Scientist: A lone histidine sits among the alanines and other residues of a largely helical site on our target, an AlpA family phage regulatory protein from an unclassified Hyphomicrobium. The binder is a nanobody.

The target sequence is: MLDTGGQNDCRAQTIPSGLLSGRAVSRRIVFSLPHITRLEQAGAFPRRRILGPARIAWSADEITAWMQSKLNARGACPFYGPTPLLGTQDRFLSKRDVSRLVVYSGRHIDTLERSGRFPRRIAIGAHRRVYLAREIAHWIATRPTALPGDTA

The starting nanobody is: QVQLQESGGGLVQAGGSLRLSCAASGNISSDAEIGWYRQAPGKEREFVAGIIDGSNTNYADSVKGRFTISRDNAKNTVYLQMNSLKPEDTAVYYCAVLEFDGDGGPRIKFYWGQGTQVTVSS

How do they meet?

Colleague: Every structure and binding change here is a computational prediction, and none is an experimental observation. Numbering runs sequentially along each chain, without an antibody scheme. That histidine, His138, forms a hydrogen bond with the nanobody's Glu33. Next to it, the target's Ala137 is covered by Leu98, Phe100, Ile108 and Phe110 of the nanobody's CDR3 loop.

Scientist: The first round is G54E, in CDR2. What happens?

Colleague: Computed binding goes down. Neither glycine nor glutamate keeps a contact with the target, so the contacts don't explain the loss. The loop may need glycine's backbone freedom, or it may tolerate another negative charge poorly beside its own Asp53.

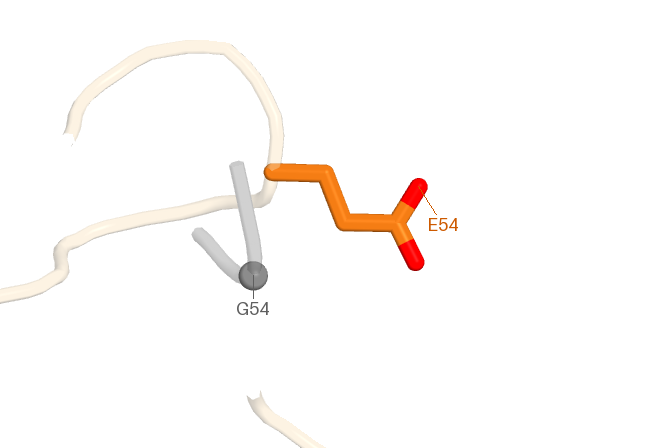
G54E has no target residue near enough to draw; in the close-ups, the old side chain is gray, the new one orange and target residues blue. Each close-up shows one of several predicted models, with close polar atoms joined by dashes; a bond that most other predictions lack is treated as absent in the text.

Scientist: What about P106K, in CDR3?

Colleague: It ranks about level with the start. Pro106 rests against the target's Leu93, Asp97 and Leu101, while lysine touches Asp97 alone and forms a salt bridge with it. The charge pair may just compensate for the lost nonpolar contact. Proline stays.

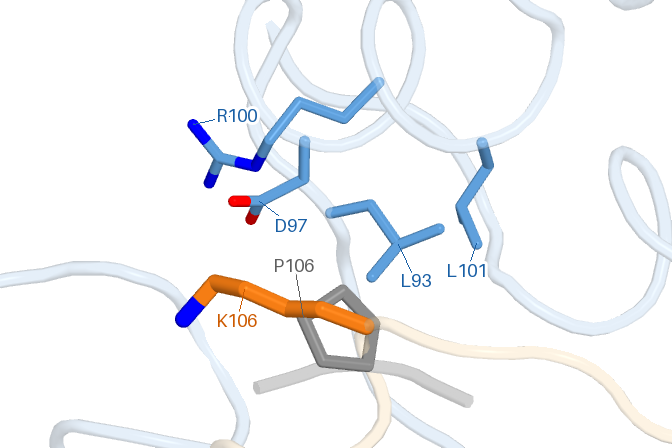
P106K with the target's Leu93, Asp97, Arg100 and Leu101.

Scientist: And D103E, in the same loop?

Colleague: Predicted affinity is essentially unchanged. Glutamate is a methylene longer than aspartate, but it carries the same charge and keeps the salt bridge to the target's Arg27. The mutation isn't adopted.

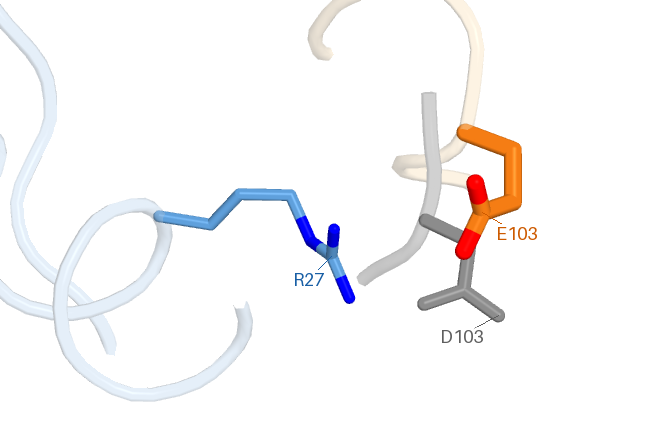
D103E with the target's Arg27.

Scientist: How does L98I fare, near the start of CDR3?

Colleague: The predicted effect is neutral, so leucine remains. Both isomers lie against the target's Ala137, which suggests that this contact tolerates a change in where the side chain branches.

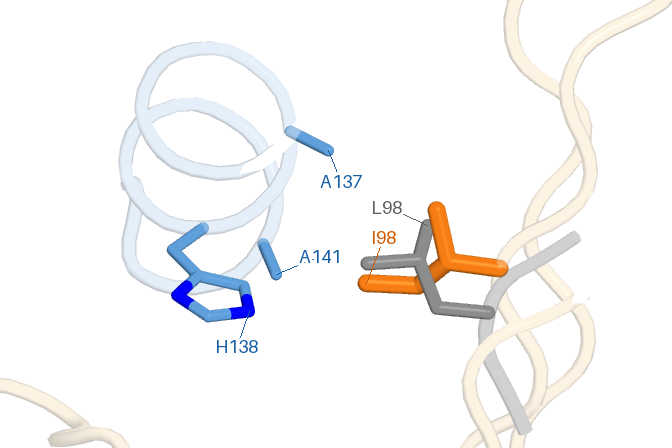
L98I beside Ala137, His138 and Ala141 of the target.

Scientist: F100D replaces a CDR3 ring with an acid. What follows?

Colleague: Computed binding holds about steady. Phe100 covers the target's Ala133 and Ala137, whereas aspartate leaves them and makes a salt bridge with the target's Arg91. That looks like an even trade between different kinds of interaction, and it isn't carried forward.

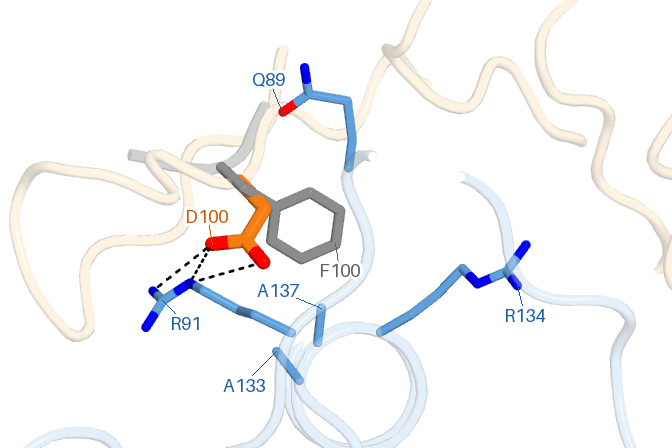
F100D among the target's Gln89, Arg91, Ala133, Arg134 and Ala137.

Scientist: Back in CDR2, what does N56Y do?

Colleague: It ranks about the same. Asn56 only grazes the target's Leu85, Leu86, Gly87 and Arg134, while tyrosine settles against Leu86 and Gly87. Fuller contact with this target loop brings no clear predicted gain, so asparagine stays.

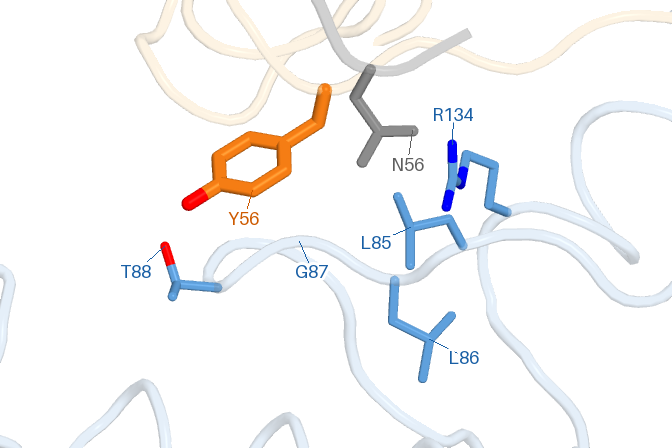
N56Y with target residues Leu85, Leu86, Gly87, Thr88 and Arg134.

Scientist: What happens with F100Y?

Colleague: Predicted affinity hardly moves. Tyrosine keeps the contact with the target's Ala133, loses that with Ala137 and adds a hydrogen bond to the backbone of Arg134. With phenylalanine, aspartate and tyrosine ranking alike, this position seems permissive. The start remains the best design so far.

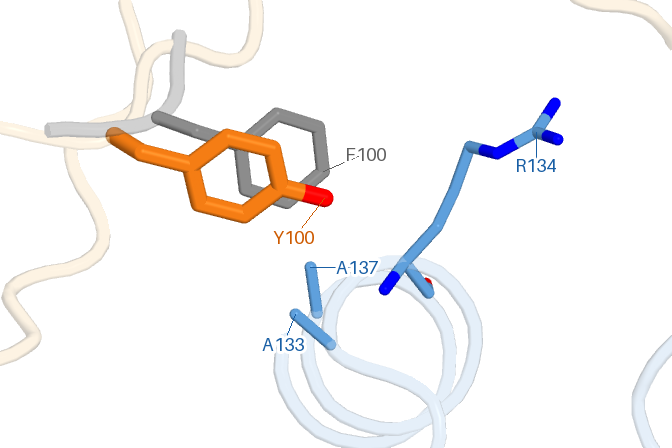
F100Y beside the target's Ala133, Arg134 and Ala137.

Scientist: And if the mutation is D103S?

Colleague: There is no clear predicted effect, and aspartate is retained. Serine gives up the salt bridge to the target's Arg27 and finds no lasting contact in its place. That bridge probably contributes little, as often happens when water competes for both charges.

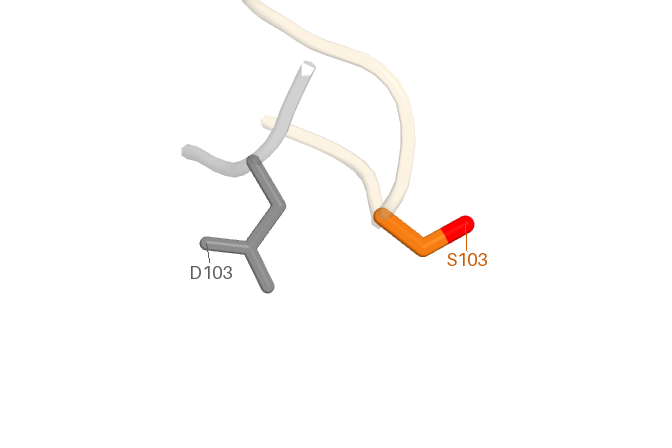
D103S, with the old binder overlaid on the new pose and no target residue close enough to draw.

Scientist: What does the round with I108F, in CDR3, show?

Colleague: Predicted affinity increases, and this becomes the best design so far. Ile108 touches the target's Leu101 and Ala137. Phenylalanine keeps both and also reaches Ile140, so the larger ring plausibly fills this hydrophobic patch more completely.

Other contacts shift too. The nanobody's Asn56 now lies against the target's Leu85, and its Gly105 backbone forms a hydrogen bond with the target's Arg91. Meanwhile its Asp61, Phe100 and Pro106 ease away from the target's Pro82, Ala137 and Leu93, respectively.

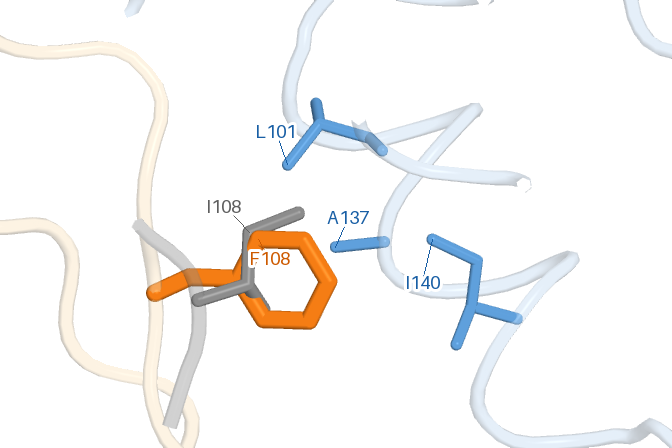
I108F with the target's Leu101, Ala137 and Ile140.

Scientist: With Phe108 in place, what does G102Y do in CDR3?

Colleague: Computed binding stays much the same. Gly102 has no lasting target contact, while tyrosine leans on the target's Arg91. However, the nanobody's Gly105 loses its hydrogen bond to that arginine, and contacts come and go elsewhere. The gains and losses may cancel, and glycine is kept.

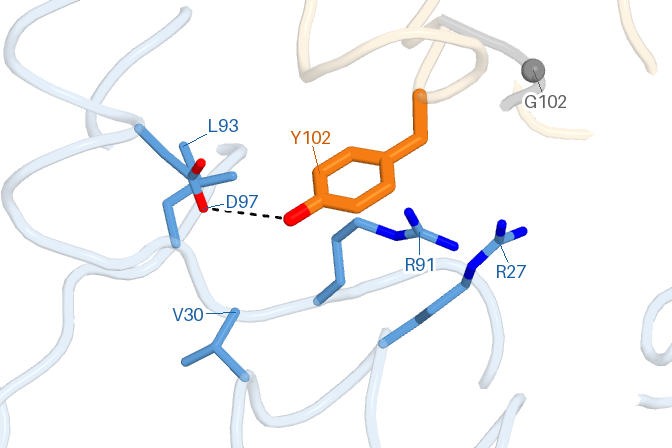
G102Y, with the old binder overlaid on the new pose, near the target's Arg27, Val30, Arg91, Leu93 and Asp97.

Scientist: How about D31N, in CDR1?

Colleague: It ranks level with the best design so far and isn't adopted. Aspartate and asparagine both sit against the target's Gln89. They are similar in shape, so this contact apparently doesn't depend on the charge.

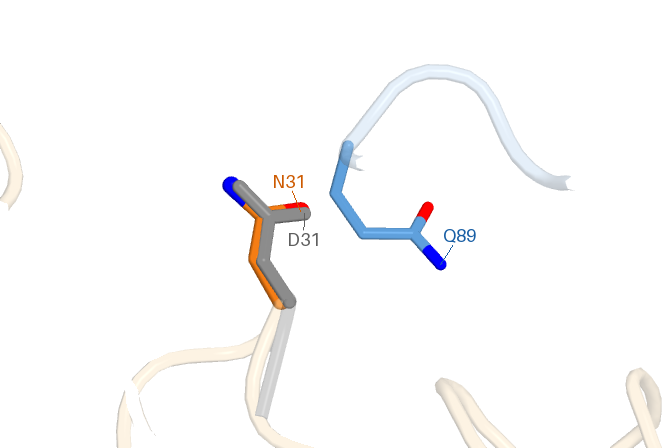
D31N with the target's Gln89.

Scientist: What comes of P106T?

Colleague: The predicted effect is negative, so proline stays. In this design Pro106 only brushes the target's Arg91, Leu93 and Leu101. Threonine contacts the target's Asp97, but over in CDR2, Asn56 loses its packing and its hydrogen bond with the target's Leu85.

Proline may help hold CDR3 in a shape that seats the whole nanobody. Lysine could have offset its removal with a salt bridge that threonine cannot make, though that comparison is loose because the lysine design lacks Phe108.

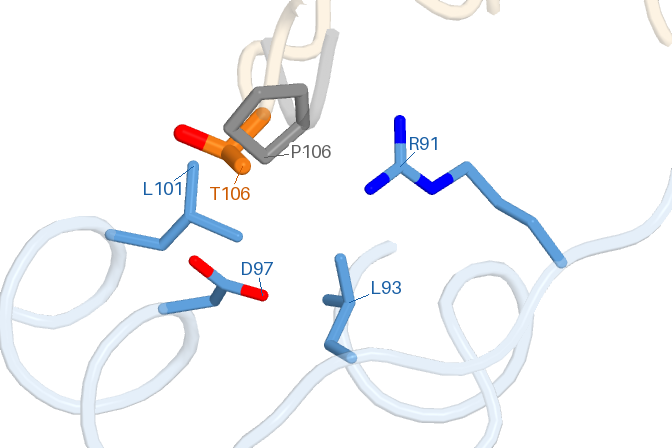
P106T among Arg91, Leu93, Asp97 and Leu101 of the target.

Scientist: How does G54E fare in the Phe108 design?

Colleague: It ranks lower and is dropped. Neither residue engages the target steadily, and the nanobody's nearby Asn56 no longer rests against the target's Leu85. A loss in both backgrounds fits the idea that glutamate disturbs CDR2, although the cause remains uncertain.

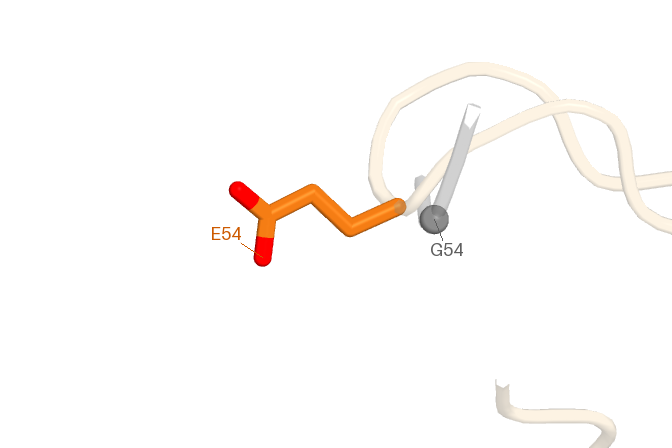
G54E, with no target residue within drawing range.

Scientist: And D103G?

Colleague: Predicted affinity is about the same, and aspartate stays. Asp103 now has only a glancing contact with the target's Arg27, as does glycine. Together with the glutamate and serine results, this suggests that the side chain here matters little.

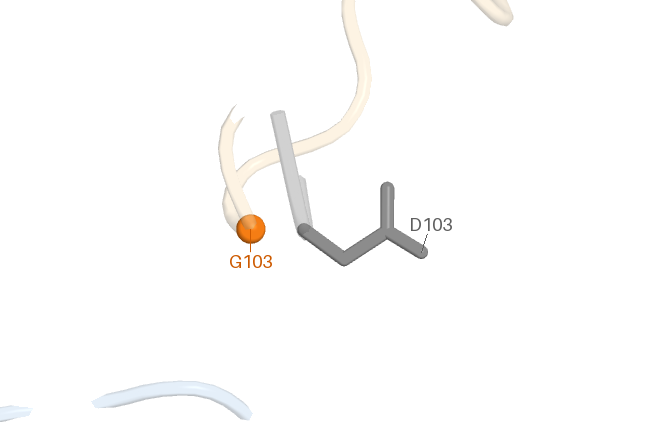
D103G, with no target residue near enough to be shown.

Scientist: What is the outcome for N56V?

Colleague: Computed binding goes up, so Val56 joins Phe108 in the best design so far. Asn56 touches the target's Leu85 and forms a hydrogen bond with its backbone. Valine keeps the packing without the bond. Elsewhere, the nanobody's Glu33 gains contact with the target's Arg134, and its Asp61 returns to the target's Pro82.

A compact nonpolar side chain may suit Leu85 better than an amide, which must shed water to make its hydrogen bond. The bulkier tyrosine, neutral in the starting design, lies against Leu86 and Gly87 instead, so size and placement may matter too.

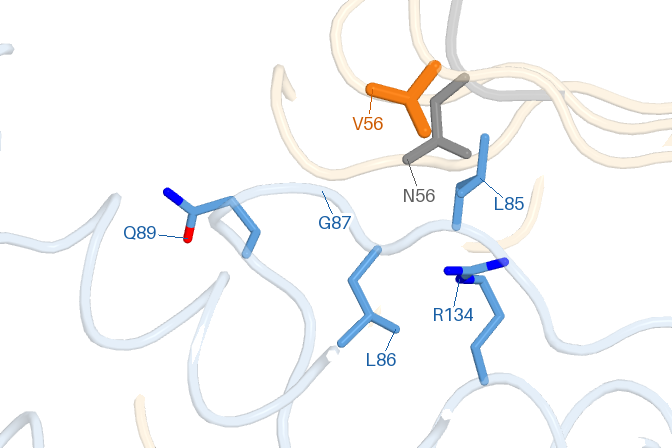
N56V with the target's Leu85, Leu86, Gly87, Gln89 and Arg134.

Scientist: What does F110E do, toward the end of CDR3?

Colleague: Predicted affinity decreases sharply, and phenylalanine is kept. Phe110 covers the target's Ala137 and Ala141, whereas glutamate only skims Ile140 and Ala141. The likely cost is removing a broad hydrophobic ring and placing a charge beside nonpolar side chains that cannot pair with it. The nanobody's Leu98 and Phe100 pick up contacts with those alanines, but these evidently don't compensate.

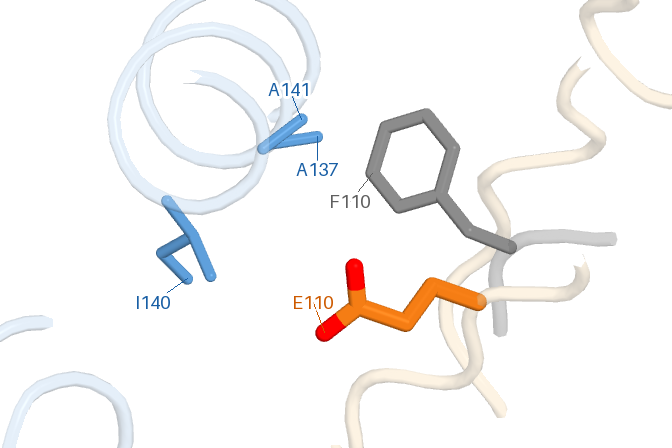
F110E beside the target's Ala137, Ile140 and Ala141.

Scientist: Which design is the best overall?

Colleague: The one carrying N56V/I108F. It ranks far higher than the start, and its interface is predicted with confidence.

Its sequence is: QVQLQESGGGLVQAGGSLRLSCAASGNISSDAEIGWYRQAPGKEREFVAGIIDGSVTNYADSVKGRFTISRDNAKNTVYLQMNSLKPEDTAVYYCAVLEFDGDGGPRFKFYWGQGTQVTVSS

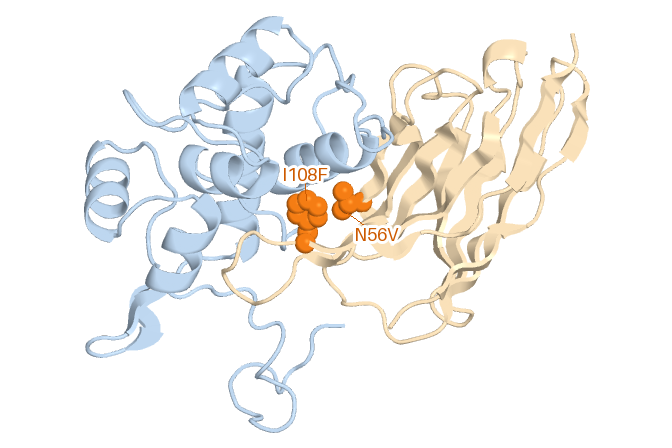
The whole final complex, with the target pale blue, the binder pale orange and the side chains changed by N56V/I108F as orange spheres.

Scientist: So what does this target want from a binder?

Colleague: The predictions favor hydrophobic cover over its helical patch of Leu101, Ala137, Ile140 and Ala141. On the nanobody, that means phenylalanine at 108 and 110, leucine or isoleucine at 98, and the framework's Tyr37 and Trp112 alongside. For the target's Leu85, they favor a compact nonpolar residue such as valine at nanobody position 56.

The nanobody's Glu33 adds a modelled salt bridge to the target's Arg134 and a hydrogen bond to His138, though no mutation tests its contribution or those of the framework rings. Nanobody positions 31, 100, 102 and 103 accept the substitutions tried, and an extra contact there doesn't by itself raise predicted affinity.

The predictions also favor keeping the nanobody's Gly54 and Pro106, possibly for loop shape. They argue against glutamate at 54, threonine at 106 and, most strongly, an acid in place of the ring at 110.